A nanobody against the twitching motility protein PilT

The starting design was a nanobody of 116 residues that sat against its target, the twitching motility protein PilT, using all three CDR loops and part of its framework. Every structure and outcome described here came from a model's prediction, and none from an experiment.

Target sequence: MRRVLLDANALMMPVEVGVRVFDELDRLLGSPSPDAAAGRPPNSSGASRAPIQPGGAATSVESGTAADSGIDGVTLLVPEAVVAELDRLSTGNGAAGTAASVGADLARERCRELDHDASYADDAVCELATDPREVIDYVCTNDRELRERLGARGVPVICLRGHAQLTIQNP

Starting nanobody: EVQLVESGGGLVQAGGSLRLFCAASGFTVGDYAVAWLRQAPGKRREWVALIYVSGRTYYADSVKDRFTISRDNAKNTVSLQMNSLKPEDTAIYFCARRDEEGFGLWGQGTQVTVSS

Co-folded model of the target and the binder:
Amino acid sequence: MRRVLLDANALMMPVEVGVRVFDELDRLLGSPSPDAAAGRPPNSSGASRAPIQPGGAATSVESGTAADSGIDGVTLLVPEAVVAELDRLSTGNGAAGTAASVGADLARERCRELDHDASYADDAVCELATDPREVIDYVCTNDRELRERLGARGVPVICLRGHAQLTIQNP
Amino acid sequence: EVQLVESGGGLVQAGGSLRLFCAASGFTVGDYAVAWLRQAPGKRREWVALIYVSGRTYYADSVKDRFTISRDNAKNTVSLQMNSLKPEDTAIYFCARRDEEGFGLWGQGTQVTVSS
Repeated sequence: MRRVLLDANALMMPVEVGVRVFDELDRLLGSPSPDAAAGRPPNSSGASRAPIQPGGAATSVESGTAADSGIDGVTLLVPEAVVAELDRLSTGNGAAGTAASVGADLARERCRELDHDASYADDAVCELATDPREVIDYVCTNDRELRERLGARGVPVICLRGHAQLTIQNP
Repeated sequence: EVQLVESGGGLVQAGGSLRLFCAASGFTVGDYAVAWLRQAPGKRREWVALIYVSGRTYYADSVKDRFTISRDNAKNTVSLQMNSLKPEDTAIYFCARRDEEGFGLWGQGTQVTVSS
């Protein structure tokens, strides 16, 4: 199970760049499994029953909304601040406003929203990506400054490569 | 059956070393993040170390530079090398697998006792 945290520009890519982001994430991270080799994978929902955790502080906290990435073996996550940023950008005119509006819809349909202490989206991404309780395996973003911050912290990044593909940059 | 089984615990003198093993059955260990946690009697369970799917690692400050988590995909195991052991490292050590909702699969634990 891979956990991928998305920034706003990653969710805007389908409109702004024409990248099939979810197909590319499936190509990079889609896990072969007995179910995938034999047919459709078991349905997994973010709102399905939370297992009883053995008592202690080792539990991660996730929002209870059911979202399905549509990618076998991959959970998509988004900071609440990123959804708020997309909502603000969606009120603008033109292609950027449309890309943000679509991005917000994709976030709500495909991703689980995560709480955090940081106020700004890029700070929230760094906070969550370095929290061992969240177990973020990859961050998906094209923002050069954010990629540099994440790389300095040892966080692998998925970003645009060339015109229409994503690639993994290990730190 | 999907399970984790810890081994390698025991009694050791302060300053000594132990290596714990977490054997996975029913799934491929390299497909999941795996953590070591520990719990002393009457204390809250605390984080020790984590290995991500990518091979990236995380350590609690109390064990950093003394403990090393690693994964052996050929043997389907995760291990914890513990050096320079202190009496405060005395605990039951658990390995746990990250699922969609949290760490939902746990081993039974292995006791580590560090004598002063």

With each chain numbered sequentially, the nanobody's CDR1 lay against target Met1 and Arg2, while CDR2 followed the target loop from Pro132 to Asp137. CDR3 reached target Val135 in that loop and two basic target residues, Arg3 and Arg112.

The first variant, Glu100Asp/Phe103Tyr in CDR3, was predicted to improve binding. Glu100 had formed a salt bridge with target Arg112. The shorter aspartate paired with both Arg3 and Arg112 and hydrogen-bonded to target Thr75. Phe103 had rested on target Val135, whereas tyrosine, with its added hydroxyl, bonded to the backbone of target Pro132. The pose shifted, and the two mutations were carried forward together as the running best.

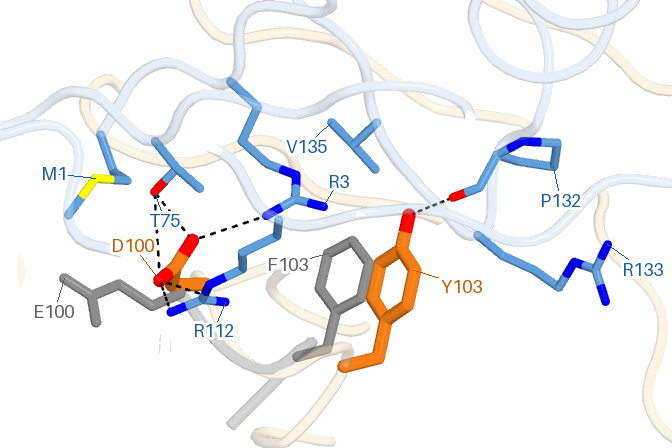
Glu100Asp/Phe103Tyr near target Arg3, Thr75, Arg112 and Pro132, with old side chains gray, new ones orange and target residues blue. Dashes in these pictures mark polar contacts in a single prediction; the description keeps to bonds found in a majority of the models.

Arg98His, also in CDR3, was predicted to boost binding greatly. The arginine had bonded to the backbone of target Arg133, but held its positive charge close to target Arg3. Histidine, smaller and mostly uncharged, lay against both Arg3 and Val135, so relief of repulsion was the likely gain. This became the running best.

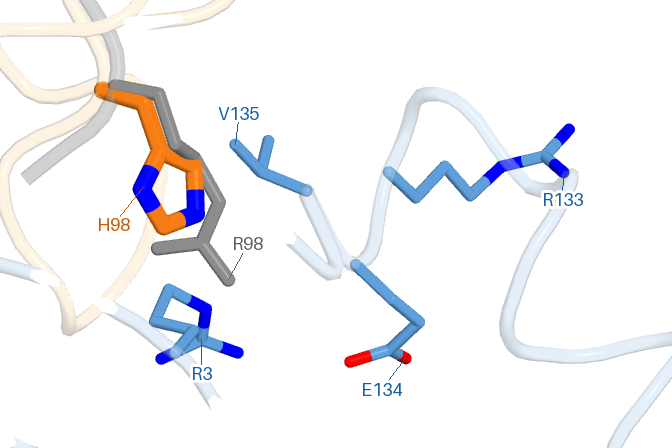
Arg98His beside target Arg3, Arg133 and Val135.

Asp100Met/Tyr103Met underperformed badly in silico. Met100 lost the salt bridges to target Arg3 and Arg112 and the bond to Thr75, while Met103 only grazed target Val135. Methionine apparently could not replace the polar links at these sites.

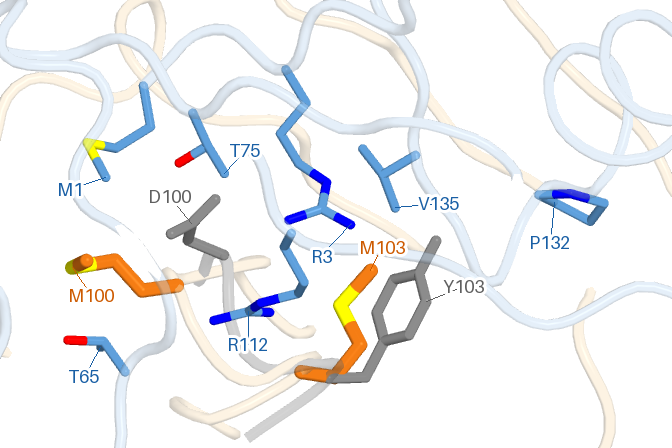
Asp100Met/Tyr103Met with target Arg3, Thr75, Arg112 and Pro132.

Tyr52Met/His98Phe was predicted to be severely damaging. In the running best, CDR2's Tyr52 covered target Val135, Ile136 and Asp137, and His98 also leaned on Val135. The variant could not be placed reliably, so there were no new contacts to explain the loss.

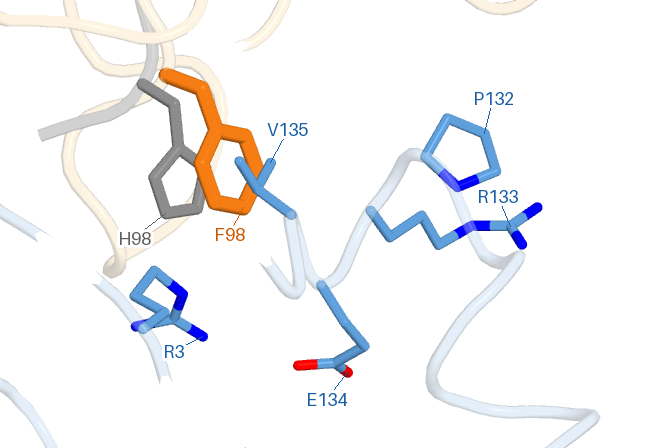
His98Phe, laid onto the earlier design's pose, near target Arg3 and Val135.

His98Tyr/Asp100Tyr was predicted to be strongly deleterious, and its position on the target was likewise uncertain. It removed the carboxylate that served target Arg3 and Arg112 and added bulk at both sites. Either effect might have been responsible.

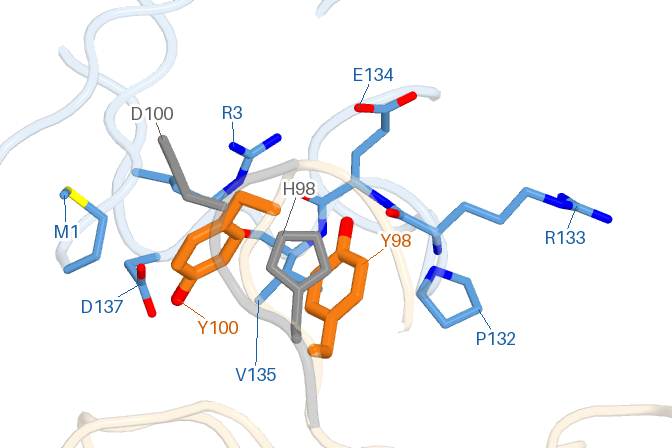
His98Tyr/Asp100Tyr, superimposed on the earlier pose, with target Met1, Arg3 and Val135.

Tyr52Phe/Tyr58Ser, in CDR2, was predicted to be advantageous. Phe52 kept a ring against target Val135 and Asp137, while Ser58 gave up the tyrosine's contact with target Pro132. A few other contacts disappeared, and binder His98 gained a hydrogen bond to the backbone of target Arg133. That bond may have helped, though the contacts did not fully explain the gain. Both mutations joined the running best.

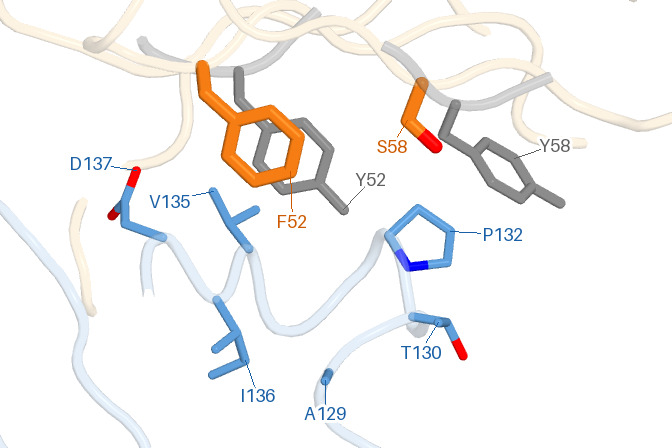
Tyr52Phe/Tyr58Ser alongside target Pro132, Val135 and Asp137.

Phe52Pro was predicted to impair binding sharply. Proline scarcely reached target Val135 and Asp137, the pose moved, and binder Arg56 lost its bond to the backbone of target Ile136. Both the missing aromatic surface and proline's constraint on the backbone could have contributed.

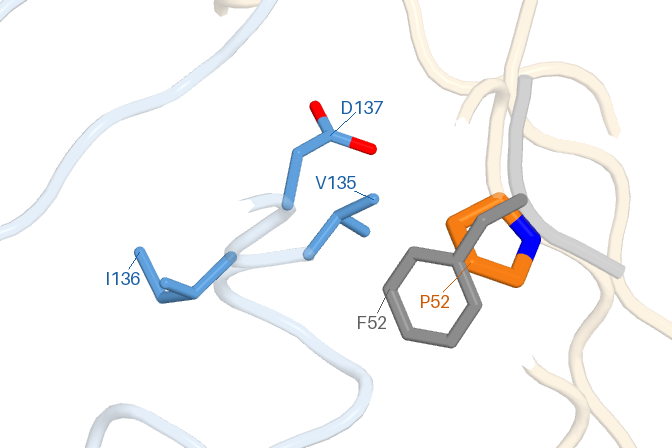
Phe52Pro with target Val135, Ile136 and Asp137.

Tyr32Leu/Asp100His was predicted to be highly damaging. Position 32, in CDR1, made only glancing contact with either side chain. His100 retained a backbone hydrogen bond to target Arg3 but neither salt bridge, making the lost charge the likelier cause.

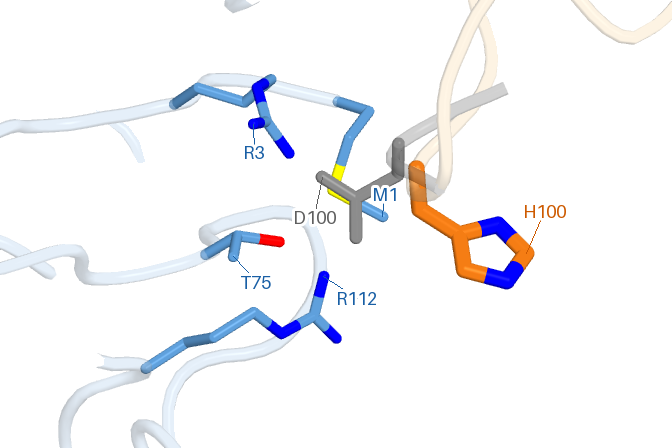
Asp100His among target Met1, Arg3, Thr75 and Arg112.

On its own, Tyr103Asp was predicted to diminish binding greatly. The bond to target Pro132 vanished, and in a shifted pose the aspartate merely brushed target Ala50 and Pro51. Binder His98 also lost its bond to target Arg133, and binder Asp100 its salt bridge to target Arg112, suggesting that the tyrosine helped to seat CDR3.

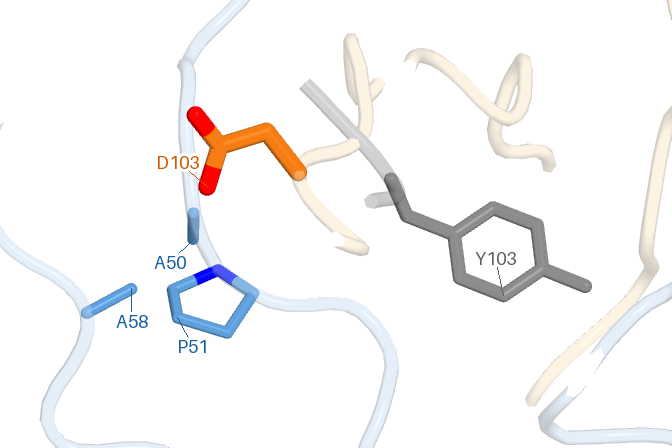
Tyr103Asp near target Ala50 and Pro51, with the old binder laid onto the new pose.

Ser54Ala/Arg56Lys, in CDR2, underperformed in silico. Ser54 had hardly met the target, and alanine made no lasting contact. Arg56 had bonded to the backbones of target Ile136 and Gly154 and rested on Pro156, but lysine kept only the Gly154 bond. With the charge conserved, this pointed to the value of arginine's broad guanidinium group, which can span separate carbonyls.

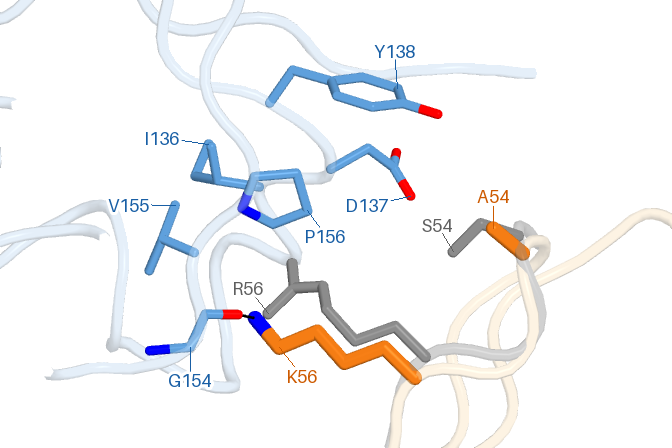
Ser54Ala/Arg56Lys near target Ile136, Tyr138, Gly154 and Pro156.

Asp31Glu was predicted to be neutral. Both acids only skimmed target Met1 from CDR1, so the extra length seemed to matter little. The running best kept its aspartate.

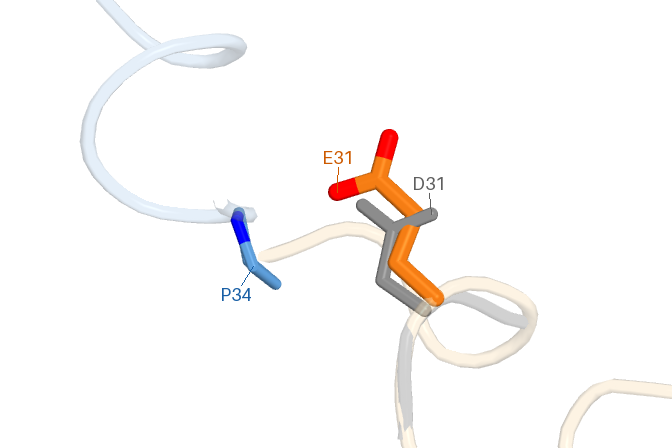
Asp31Glu with target Pro34.

Ala33Leu/Arg56Trp was predicted to be very deleterious, and no dependable pose emerged. Leucine enlarged a CDR1 residue lying just beside target Val135, and tryptophan replaced the arginine that held the target backbone. Their effects could not be separated.

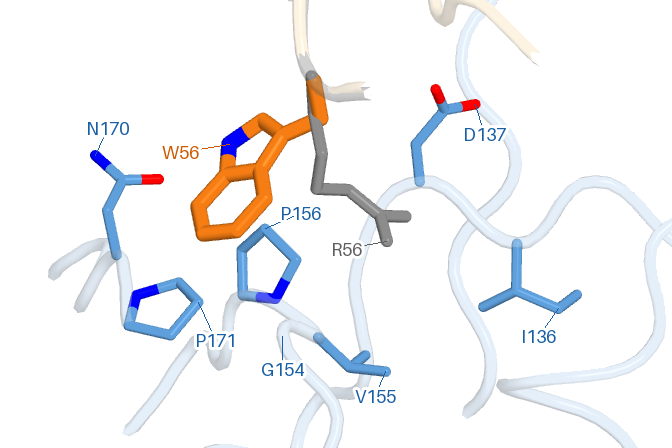
Arg56Trp, placed on the earlier pose, near target Ile136, Gly154 and Pro156.

Phe52Val/Arg56Gly underperformed by a wide margin in silico. Valine still met target Val135 and Asp137, but glycine had no side chain to reach target Ile136, Gly154 or Pro156. Binder Glu101 also lost its salt bridge with target Arg112. Removing Arg56 plausibly mattered, although valine could have shared the blame.

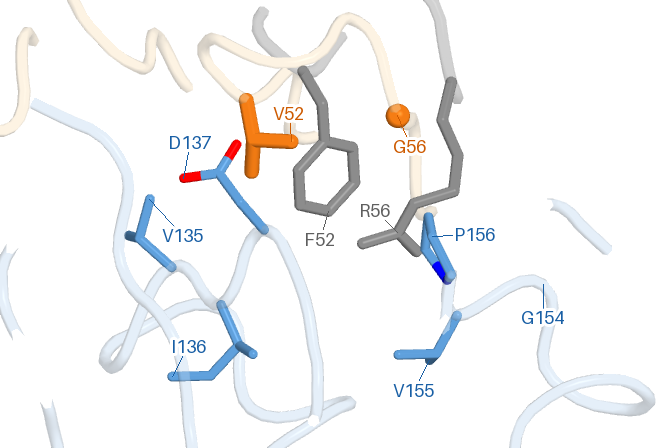
Phe52Val/Arg56Gly with target Val135, Asp137, Gly154 and Pro156.

Tyr103His was predicted to impair binding severely, and the model found no trustworthy placement. Histidine is aromatic and can donate a hydrogen bond, but it may have been too short to reach the backbone of target Pro132 as tyrosine had.

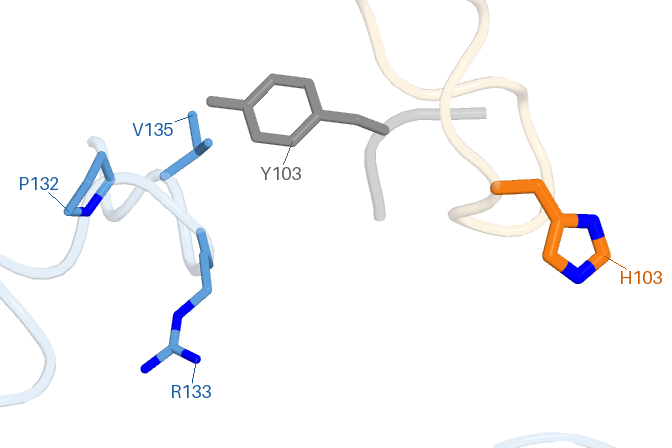
Tyr103His, overlaid on the earlier pose, beside target Pro132, Arg133 and Val135.

For Phe52Ile, the predicted effect was strongly damaging. The branched side chain made only faint contact from target Val135 to Asp137, the pose changed, and binder Arg56 let go of target Gly154 and Pro156. Hydrophobicity alone seemed a poor substitute for a flat ring.

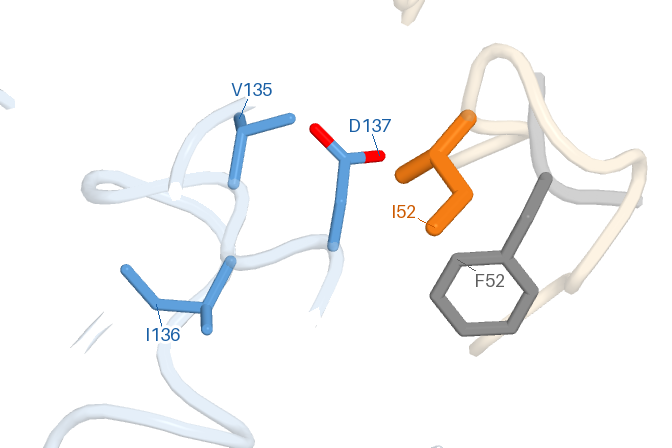
Phe52Ile next to target Val135, Ile136 and Asp137.

Phe52Met/Asp100Glu was predicted to diminish binding steeply. Methionine hardly engaged the target loop. Glutamate, despite its charge, lost the salt bridges to target Arg3 and Arg112 and the bond to Thr75. This suggested that the acid's length mattered, though the ring at 52 was removed at the same time.

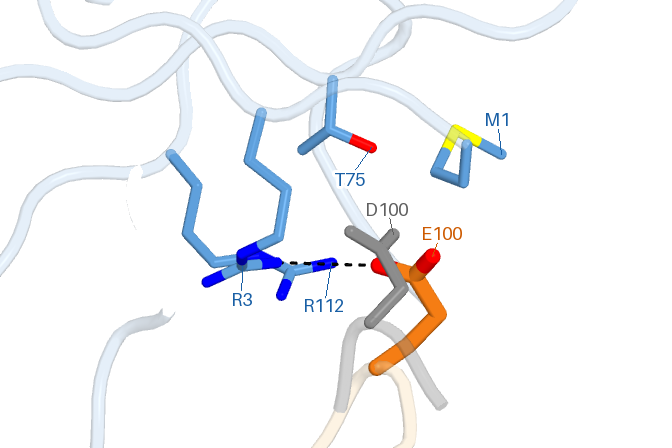
Asp100Glu with target Met1, Arg3, Thr75 and Arg112.

Arg56Asn/His98Trp greatly underperformed in silico and gave no reliable structure of the complex. Asparagine may have been too short to span target Ile136 and Gly154, and tryptophan too large for the space by target Arg3 and Val135.

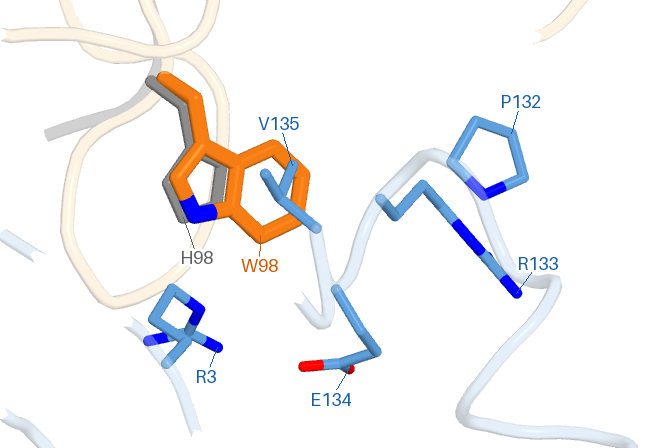
His98Trp, set onto the earlier pose, near target Arg3, Arg133 and Val135.

The best design overall therefore carried Tyr52Phe/Tyr58Ser/Arg98His/Glu100Asp/Phe103Tyr. It far outperformed the starting nanobody in silico, and its interface was predicted with confidence.

Final nanobody: EVQLVESGGGLVQAGGSLRLFCAASGFTVGDYAVAWLRQAPGKRREWVALIFVSGRTSYADSVKDRFTISRDNAKNTVSLQMNSLKPEDTAIYFCARHDDEGYGLWGQGTQVTVSS

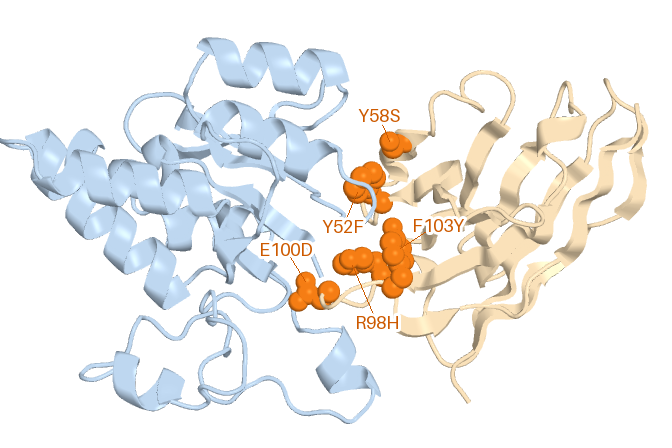
The whole final complex, with the target pale blue, the binder pale orange and the side chains that differ from the start as orange spheres.

Taken together, the predictions favored a binder that matched the charge of the target's basic patch and hydrogen-bonded to its exposed loop backbone. In CDR3, that meant a short acid, Asp100, against target Arg3, Thr75 and Arg112, with binder Glu101 also pairing with Arg112. It also meant a compact, mostly neutral histidine at 98 and a tyrosine at 103 that reached target Pro132. In CDR2, they favored an aromatic ring at 52 over target Val135 and Asp137, and an arginine at 56 bridging target Ile136 and Gly154. Binder position 31 accepted either acid, and 58 accepted serine alongside Phe52. The predictions argued against a positive charge beside target Arg3, a nonaromatic residue at 52 and a shorter side chain at 103. From combined mutations only, they also argued against larger rings at 98 and against replacing the binder's Asp100 or Arg56.